# Side-chain swaps in a nanobody against an archaeal pseudouridine synthase

The target was a pseudouridine synthase from a Thermoprotei archaeon.

Target sequence: MREMSEVYSMYSLSRSEKKRLLERIKRKIPFLTTIPIDRADVTILKTRRGFNLYRVDDRVLLWEVDDEIYPTILALLLYKIEIPKVVVDKGAVPHILNGADVMRPGIVTFEGDFKKGDLVAICEEEKGRAIALGRALFSRMEIESMKRGNVVENLHNIKERVWNFCLRCSRLSQYSTILF

Starting nanobody, numbered sequentially along the chain: EVQLVESGGGLVQAGDSLRLSCTASGRISDLDLWAWFRQAPGKEREFVSVILPVLDSTDYADSVRGRFSISADSAKNTVYLQMNSLKPEDTAVYYCAVISLRLTTVNGRRVPLEHWGQGTQVTVSS

Predicted structure:
Amino acid sequence: MREMSEVYSMYSLSRSEKKRLLERIKRKIPFLTTIPIDRADVTILKTRRGFNLYRVDDRVLLWEVDDEIYPTILALLLYKIEIPKVVVDKGAVPHILNGADVMRPGIVTFEGDFKKGDLVAICEEEKGRAIALGRALFSRMEIESMKRGNVVENLHNIKERVWNFCLRCSRLSQYSTILF
Amino acid sequence: EVQLVESGGGLVQAGDSLRLSCTASGRISDLDLWAWFRQAPGKEREFVSVILPVLDSTDYADSVRGRFSISADSAKNTVYLQMNSLKPEDTAVYYCAVISLRLTTVNGRRVPLEHWGQGTQVTVSS
């Protein structure tokens, strides 16, 4: 059973609020400016779980926590967004989907360069699909020289609460919005 | 042009299982959701289950979680709904849908492309 009170506030952003959101994106996550937020209907959904969601034209594409704003995996799938990739072996996938951070031994390869604190896509090795959004705990160069340890923080994956909200709070069909 | 054909419905007793199938003719994108909806007499159509096959990502309505299981065979353009521990409340026409995650513009509005099957009846008697 899911708690039906998870979202306690939901409203459309004004033109000025959308401008502030867009400026925040340009400053903090500029690779997302390919999402046409300025022309879209944008709704903020505030949750009791300490994060907020932004629905852009019926798709939840952004989330925020503690004044930080992030793309959802849905945004990564729907838009050609170029962020660095950390590719994990199939043995690591179940752990990451269960919320574990990426451990150095589970990494098969990297695509692109990154520094400590940068966002990365965590991708599975078979098809290269993003399964999680992560934050690098070290630069790519530092990780390449390591043999063990936590190296990428698991921010959001396809089996966790934010992802459930992505699907449930998106307006997928003309019939009944999927409710949380 | 996509056509969806459901099968596997029928009349069963409470506690029984059924497996529904839905096969698509035509092209299905990696970014299409497959969903099951149901509609009981006198009620609105309601969400049952969804899968995004490219990620093997699934979700369920709370009323069926733990009893129903959705799966896909992308090579056969087919989605399945395994329904266990059926209850009289599960009696409905079950619809398969393929819903694009991407939006397209139709008459100035951004809407998903949706394809729906004709439905298959499931009846669960006491």
């Amino acid at each position: 059973m899911r708690e039906m009170s998870e979202v306690y506030s939901m409203y459309s952003l004004s033109r000025s609020e959308k401008k502030r959101l867009l400026e925040r994106i340009k400053r903090k996550i500029p690779f997302l400016t390919t999402i046409p937020i300025d022309r879209a209907d944008v709704t903020i959904l505030k949750t009791r779980r300490g994060f907020n969601l932004y629905r852009v034209d019926d798709r939840v594409l952004l989330w925020e926590v503690d004044d930080e704003i992030y793309p959802t995996i849905l945004a990564l799938l729907l838009y050609k967004i170029e962020i660095p990739k950390v590719v994990v072996d199939k043995g690591a996938v179940p752990h990451i989907l269960n919320g574990a951070d990426v451990m150095r031994p589970g990494i098969v390869t990297f695509e692109g360069d990154f520094k400590k604190g940068d966002l990365v896509a965590i991708c599975e090795e078979e098809k290269g699909r993003a399964i999680a959004l992560g934050r690098a705990l070290f630069s790519r160069m530092e990780i390449e020289s390591m043999k063990r340890g936590n190296v990428v923080e698991n921010l959001h994956n396809i089996k966790e609460r934010v992802w459930n909200f992505c699907l449930r709070c998106s307006r997928l069909s003309q019939y009944s919005t999927i409710l949380f | 042009e996509v056509q969806l054909v459901e099968s596997g419905g029928g009349l069963v007793q409470a506690g029984d299982s059924l497996r529904l199938s839905c096969t698509a003719s035509g092209r299905i994108s990696d970014l299409d959701l497959w969903a099951w909806f149901r509609q009981a007499p006198g009620k609105e159509r309601e969400f049952v289950s969804v899968i995004l096959p490219v990620l093997d990502s699934t979700d369920y309505a709370d009323s069926v979680r733990g009893r129903f299981s959705i799966s896909a065979d992308s090579a056969k353009n087919t989605v399945y709904l395994q329904m266990n521990s059926l209850k009289p409340e599960d009696t409905a026409v079950y619809y398969c849908a393929v819903i694009s995650l991407r939006l397209t513009t139709v008459n100035g509005r951004r809407v998903p492309l949706e394809h729906w099957g004709q439905g298959t009846q499931v009846t669960v008697s006491s």

Every structure here was computed rather than measured, and so was every gain, loss or tie.

## 1. E114L

With E114L in CDR3, the mutant was about as good a predicted binder as the starting design, which remained the current lead. Glutamate had hydrogen-bonded to the target's S173 and the backbone of Q174, whereas leucine made no lasting contact. The nanobody shifted, losing the salt bridge from its D30 to target R129 but settling F47 against target R168 and V50 against target L167. These gains may have offset the losses.

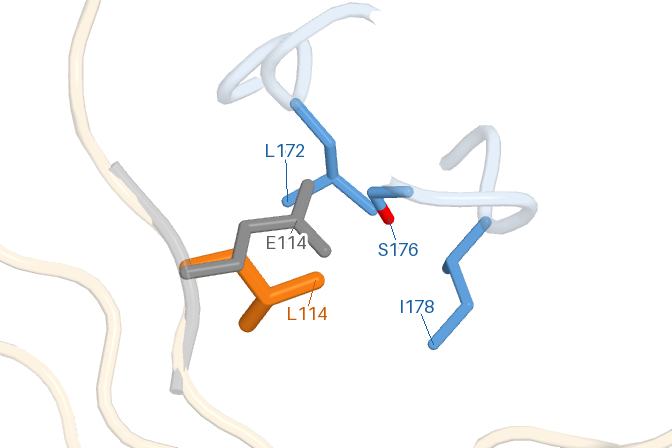
E114L near target L172, S176 and I178, with the old binder laid onto the new pose, the old side chain gray, the new one orange and target residues blue. Dashes in these pictures mark polar contacts in a single prediction; the text goes by what most predictions agree on, which may be fewer bonds.

## 2. L31W and L103K

Combining L31W in CDR1 with L103K in CDR3 gave a far poorer predicted binder. L31 had rested on the target's L77, and L103 on its D57 and R59. The mutant had no reliable pose. Tryptophan may have been too bulky, or lysine repelled by the arginine, but the effects could not be separated.

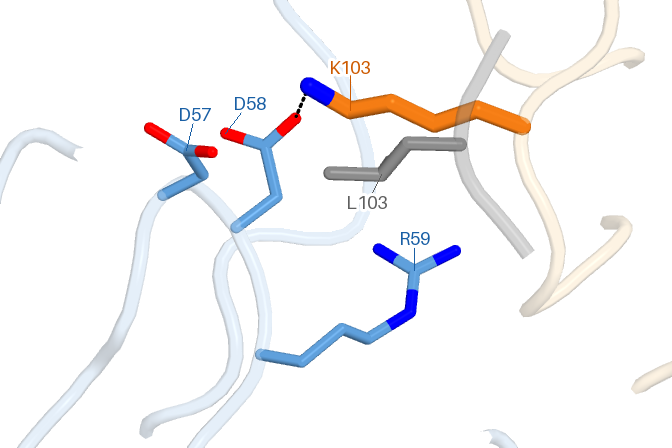
L103K beside target D57, D58 and R59.

## 3. D59G

The CDR2 swap D59G made a much poorer predicted binder. The aspartate had formed a salt bridge with R168 on a target helix, and with glycine no convincing complex emerged. Glycine offers no substitute contact and loosens the backbone, and either could have mattered.

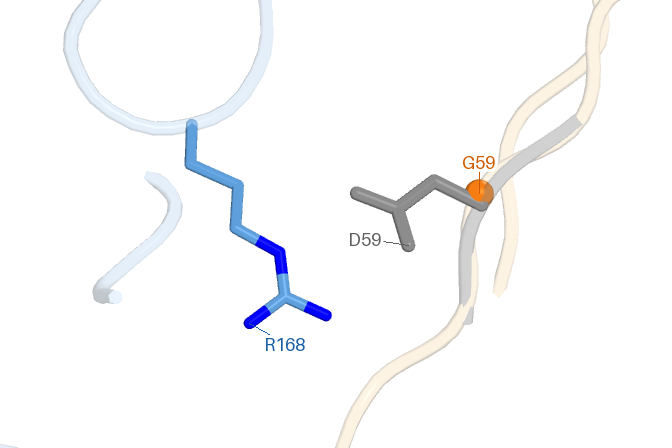
D59G laid onto the earlier pose, with target R168.

## 4. T105D

T105D, in CDR3, also yielded a far poorer predicted binder. The threonine had no persistent target contact and the mutant could not be placed with confidence, so contacts did not explain the drop.

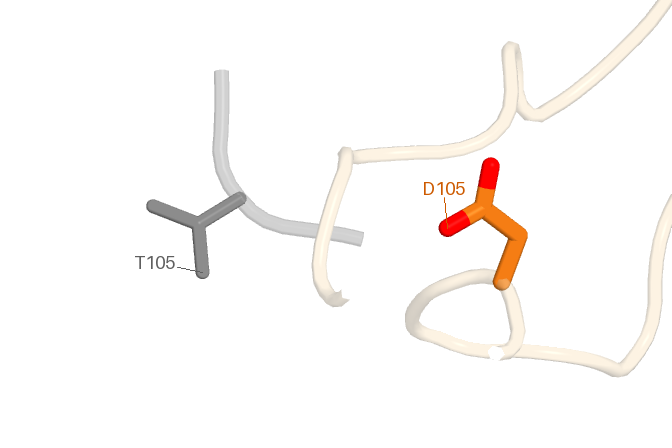
T105D laid onto the earlier pose, with no target residue near enough to draw.

## 5. L52N and E114Q

The mutant carrying L52N in CDR2 and E114Q in CDR3 was a much poorer predicted binder, with no dependable pose. L52 had not consistently touched the target, while E114 had bonded to target S173 and Q174. Since leucine had been tolerated at 114, suspicion fell on making position 52 polar, though neither swap was tested alone.

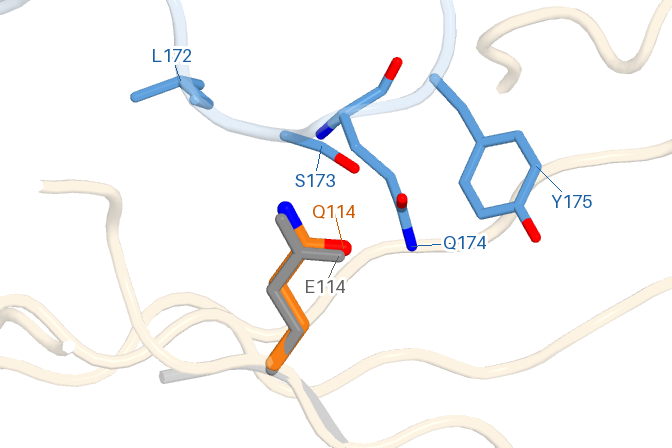
E114Q laid onto the earlier pose, with target L172, S173, Q174 and Y175.

## 6. T104V and E114Q

Two CDR3 swaps, T104V and E114Q, produced a poorer predicted binder. Neither threonine nor valine at 104 engaged the target steadily. Glutamine kept a hydrogen bond to target S173 but lost the contacts with Q174. That loss was not clearly the cause, because E114L had given up more without a net cost.

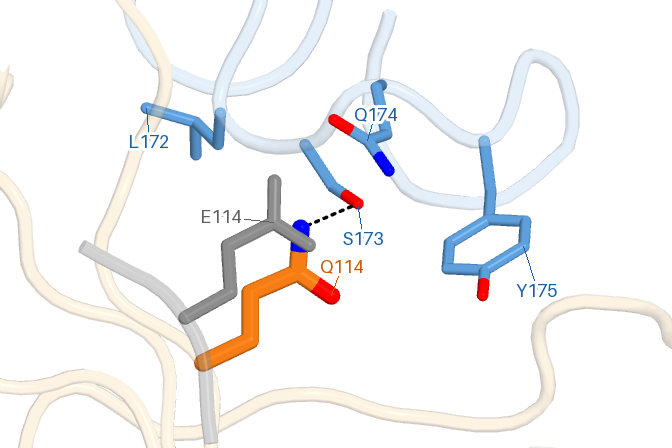
E114Q beside target L172, S173, Q174 and Y175.

## 7. V54T and L101V

V54T in CDR2 together with L101V in CDR3 left the nanobody a poorer predicted binder. Valine 54 had packed against target R129, which the more polar threonine only grazed. L101 had touched target L74 and made a backbone hydrogen bond to target R59, whereas the shorter valine lay against target L78 instead. The pose moved, and the binder's R102 lost its bond to the backbone of L78. Either swap could have loosened the fit.

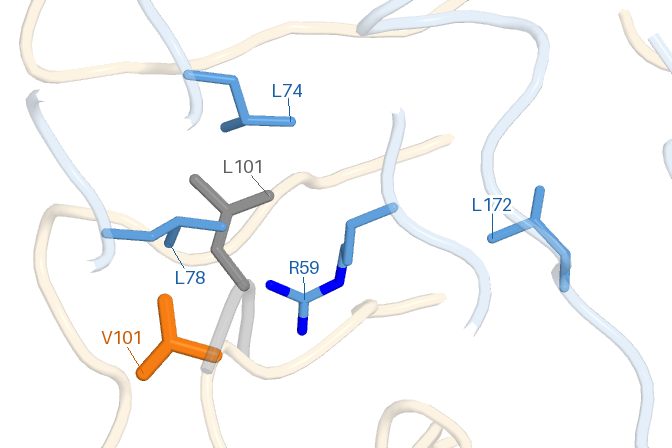
L101V among target R59, L74, L78 and L172.

## 8. I28T and L33G

A far poorer predicted binder came from pairing I28T and L33G in CDR1. I28 had made no regular target contact, but L33 had leaned on target L172. No trustworthy pose remained. Removing that hydrophobic side chain was a plausible cause, although this mutant alone could not establish it.

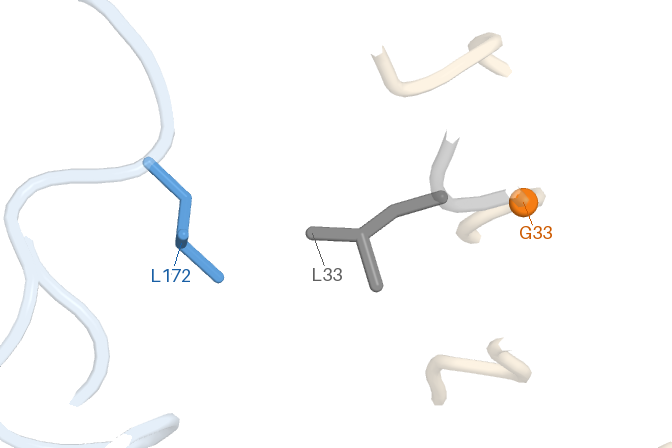
L33G laid onto the earlier pose, with target L172.

## 9. D59F

D59F in CDR2 was neither a better nor a poorer predicted binder, and the starting design stayed the current lead. The salt bridge to target R168 disappeared, and the ring instead packed on N164 and L167 of the same helix. Set beside D59G, this suggested that a large hydrophobic contact could stand in for the charge pair.

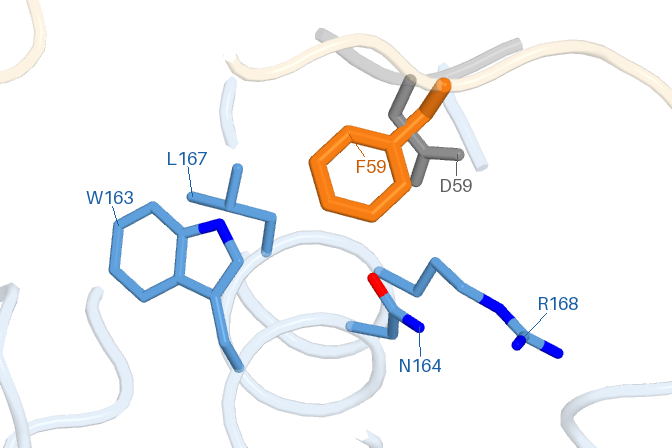
D59F with target W163, N164, L167 and R168.

## 10. I28T

On its own, I28T in CDR1 made a better predicted binder and became the current lead. Neither side chain held a target contact, so the effect was presumably indirect. The nanobody shifted, bringing its F37, F47 and V50 against target L172, R168 and L167, respectively. Its D30 lost the salt bridge to target R129, V54 stopped packing there, and S100 lost a backbone bond to target R59. The result also pointed to L33G as the damaging swap in mutant 8.

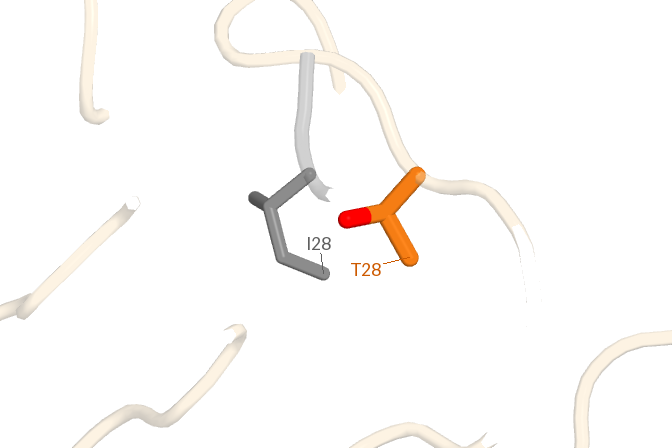
I28T, with no target residue close enough to show.

## 11. T105D and L113K

Adding T105D and L113K in CDR3 gave a better predicted binder again, and this mutant took over as the current lead, retaining I28T. Position 105 still had no stable target contact. Leucine 113 had had none either, but lysine lay along target D58 and R171, forming a salt bridge with the first and a hydrogen bond to the backbone of the second. The binder's L33 also gained packing on target L167.

Lysine's long, positively charged side chain suited these partners and was the likelier source of the gain. It was never tested alone, however, and T105D, harmful in the starting design, might have behaved differently here.

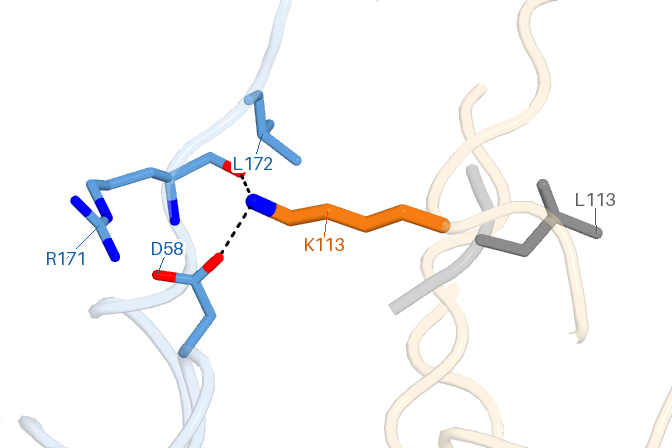
L113K beside target D58, R171 and L172.

## 12. S57G

S57G in CDR2 turned the current lead into a far poorer predicted binder. Serine had both touched and hydrogen-bonded to target W163, and the glycine mutant found no reliable pose. The small polar side chain may have anchored the loop against the tryptophan, with glycine's flexibility adding to the cost.

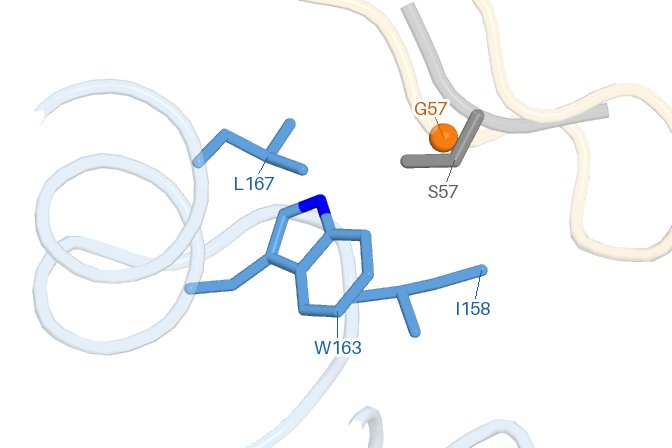
S57G near target I158, W163 and L167.

## 13. L33E

The CDR1 mutant L33E was a much poorer predicted binder and could not be confidently positioned. Leucine had packed against target L167, a nonpolar surface where a carboxylate would be costly to bury. Together with L33G, this suggested that position 33 needed hydrophobic bulk.

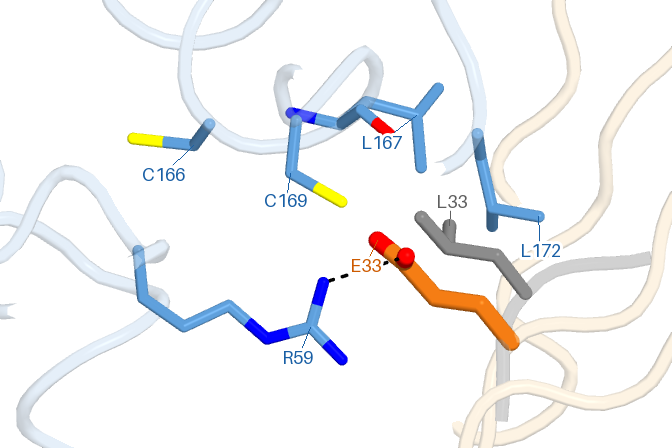
L33E among target R59, C166, L167, C169 and L172.

## 14. L52F and L103P

With L52F in CDR2 and L103P in CDR3, the result was a poorer predicted binder. In the current lead, L52 touched target W163, and phenylalanine extended that contact to L74, L77 and L167. Proline, however, only brushed target R59 and R171, where leucine had packed on D57 and R59. The binder's K113 also lost its packing on target D58 and its bond to the R171 backbone. Proline may have distorted CDR3, or the larger ring displaced the binder, and new contacts elsewhere did not make up the difference.

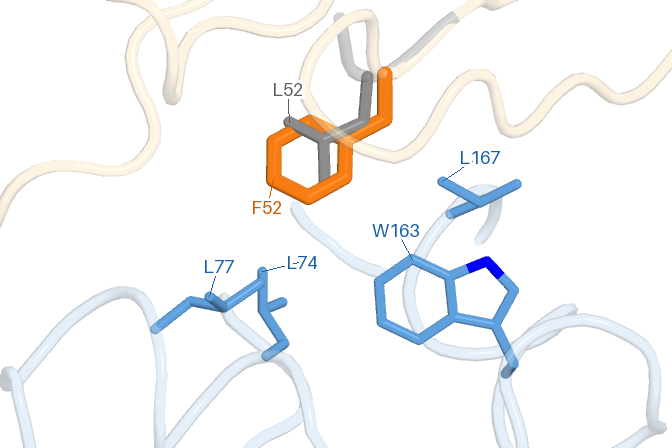
L52F with target L74, L77, W163 and L167.

## 15. D59Q

D59Q in CDR2 proved a far poorer predicted binder. Aspartate had paired with target R168, despite lying near the like-charged E3. Glutamine instead hydrogen-bonded to target N164 and touched L167. The pose shifted, and the binder's L33, F37 and F47 lost their packing on target L167, L172 and R168. A neutral amide apparently replaced neither the charge pair nor the broad ring of phenylalanine, though D59F had been tested in the starting design.

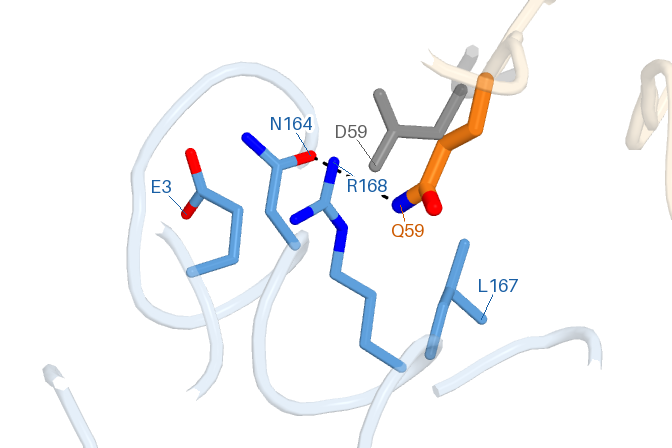
D59Q near target E3, N164, L167 and R168.

## What this target wants

The best design was mutant 11, carrying I28T, T105D and L113K. It was a far better predicted binder than the start, with a confidently modelled interface.

Final sequence: EVQLVESGGGLVQAGDSLRLSCTASGRTSDLDLWAWFRQAPGKEREFVSVILPVLDSTDYADSVRGRFSISADSAKNTVYLQMNSLKPEDTAVYYCAVISLRLTDVNGRRVPKEHWGQGTQVTVSS

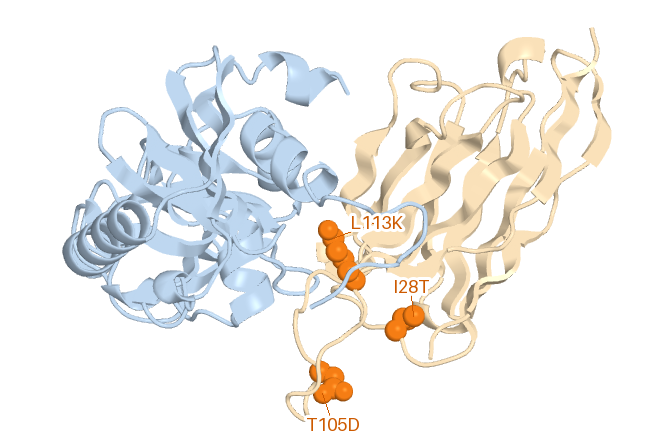
The final complex, with the target pale blue, the binder pale orange and side chains that differ from the start as orange spheres.

The predictions favored hydrophobic cover for the target's helical surface. Binder L31, V54, L55 and L101 covered target L77 and L78, while L52 and L55 met target W163. Binder L33 and V50 lay on target L167, and F37, I99 and W116 on target L172. Many of these positions were never varied alone.

Around this patch, the predictions favored matched polar partners: serine at binder 57 for target W163, aspartate at 59 for target R168, and lysine at 113 for target D58. Phenylalanine was a tolerated alternative at 59 in the starting design. Threonine was preferred to isoleucine at 28, and leucine was the safest choice at 101 and 103, beside target R59.

The swaps to avoid were glycine at binder 33, 57 or 59, glutamate at 33, and glutamine at 59. Aspartate at 105 was supported only in company with I28T and L113K.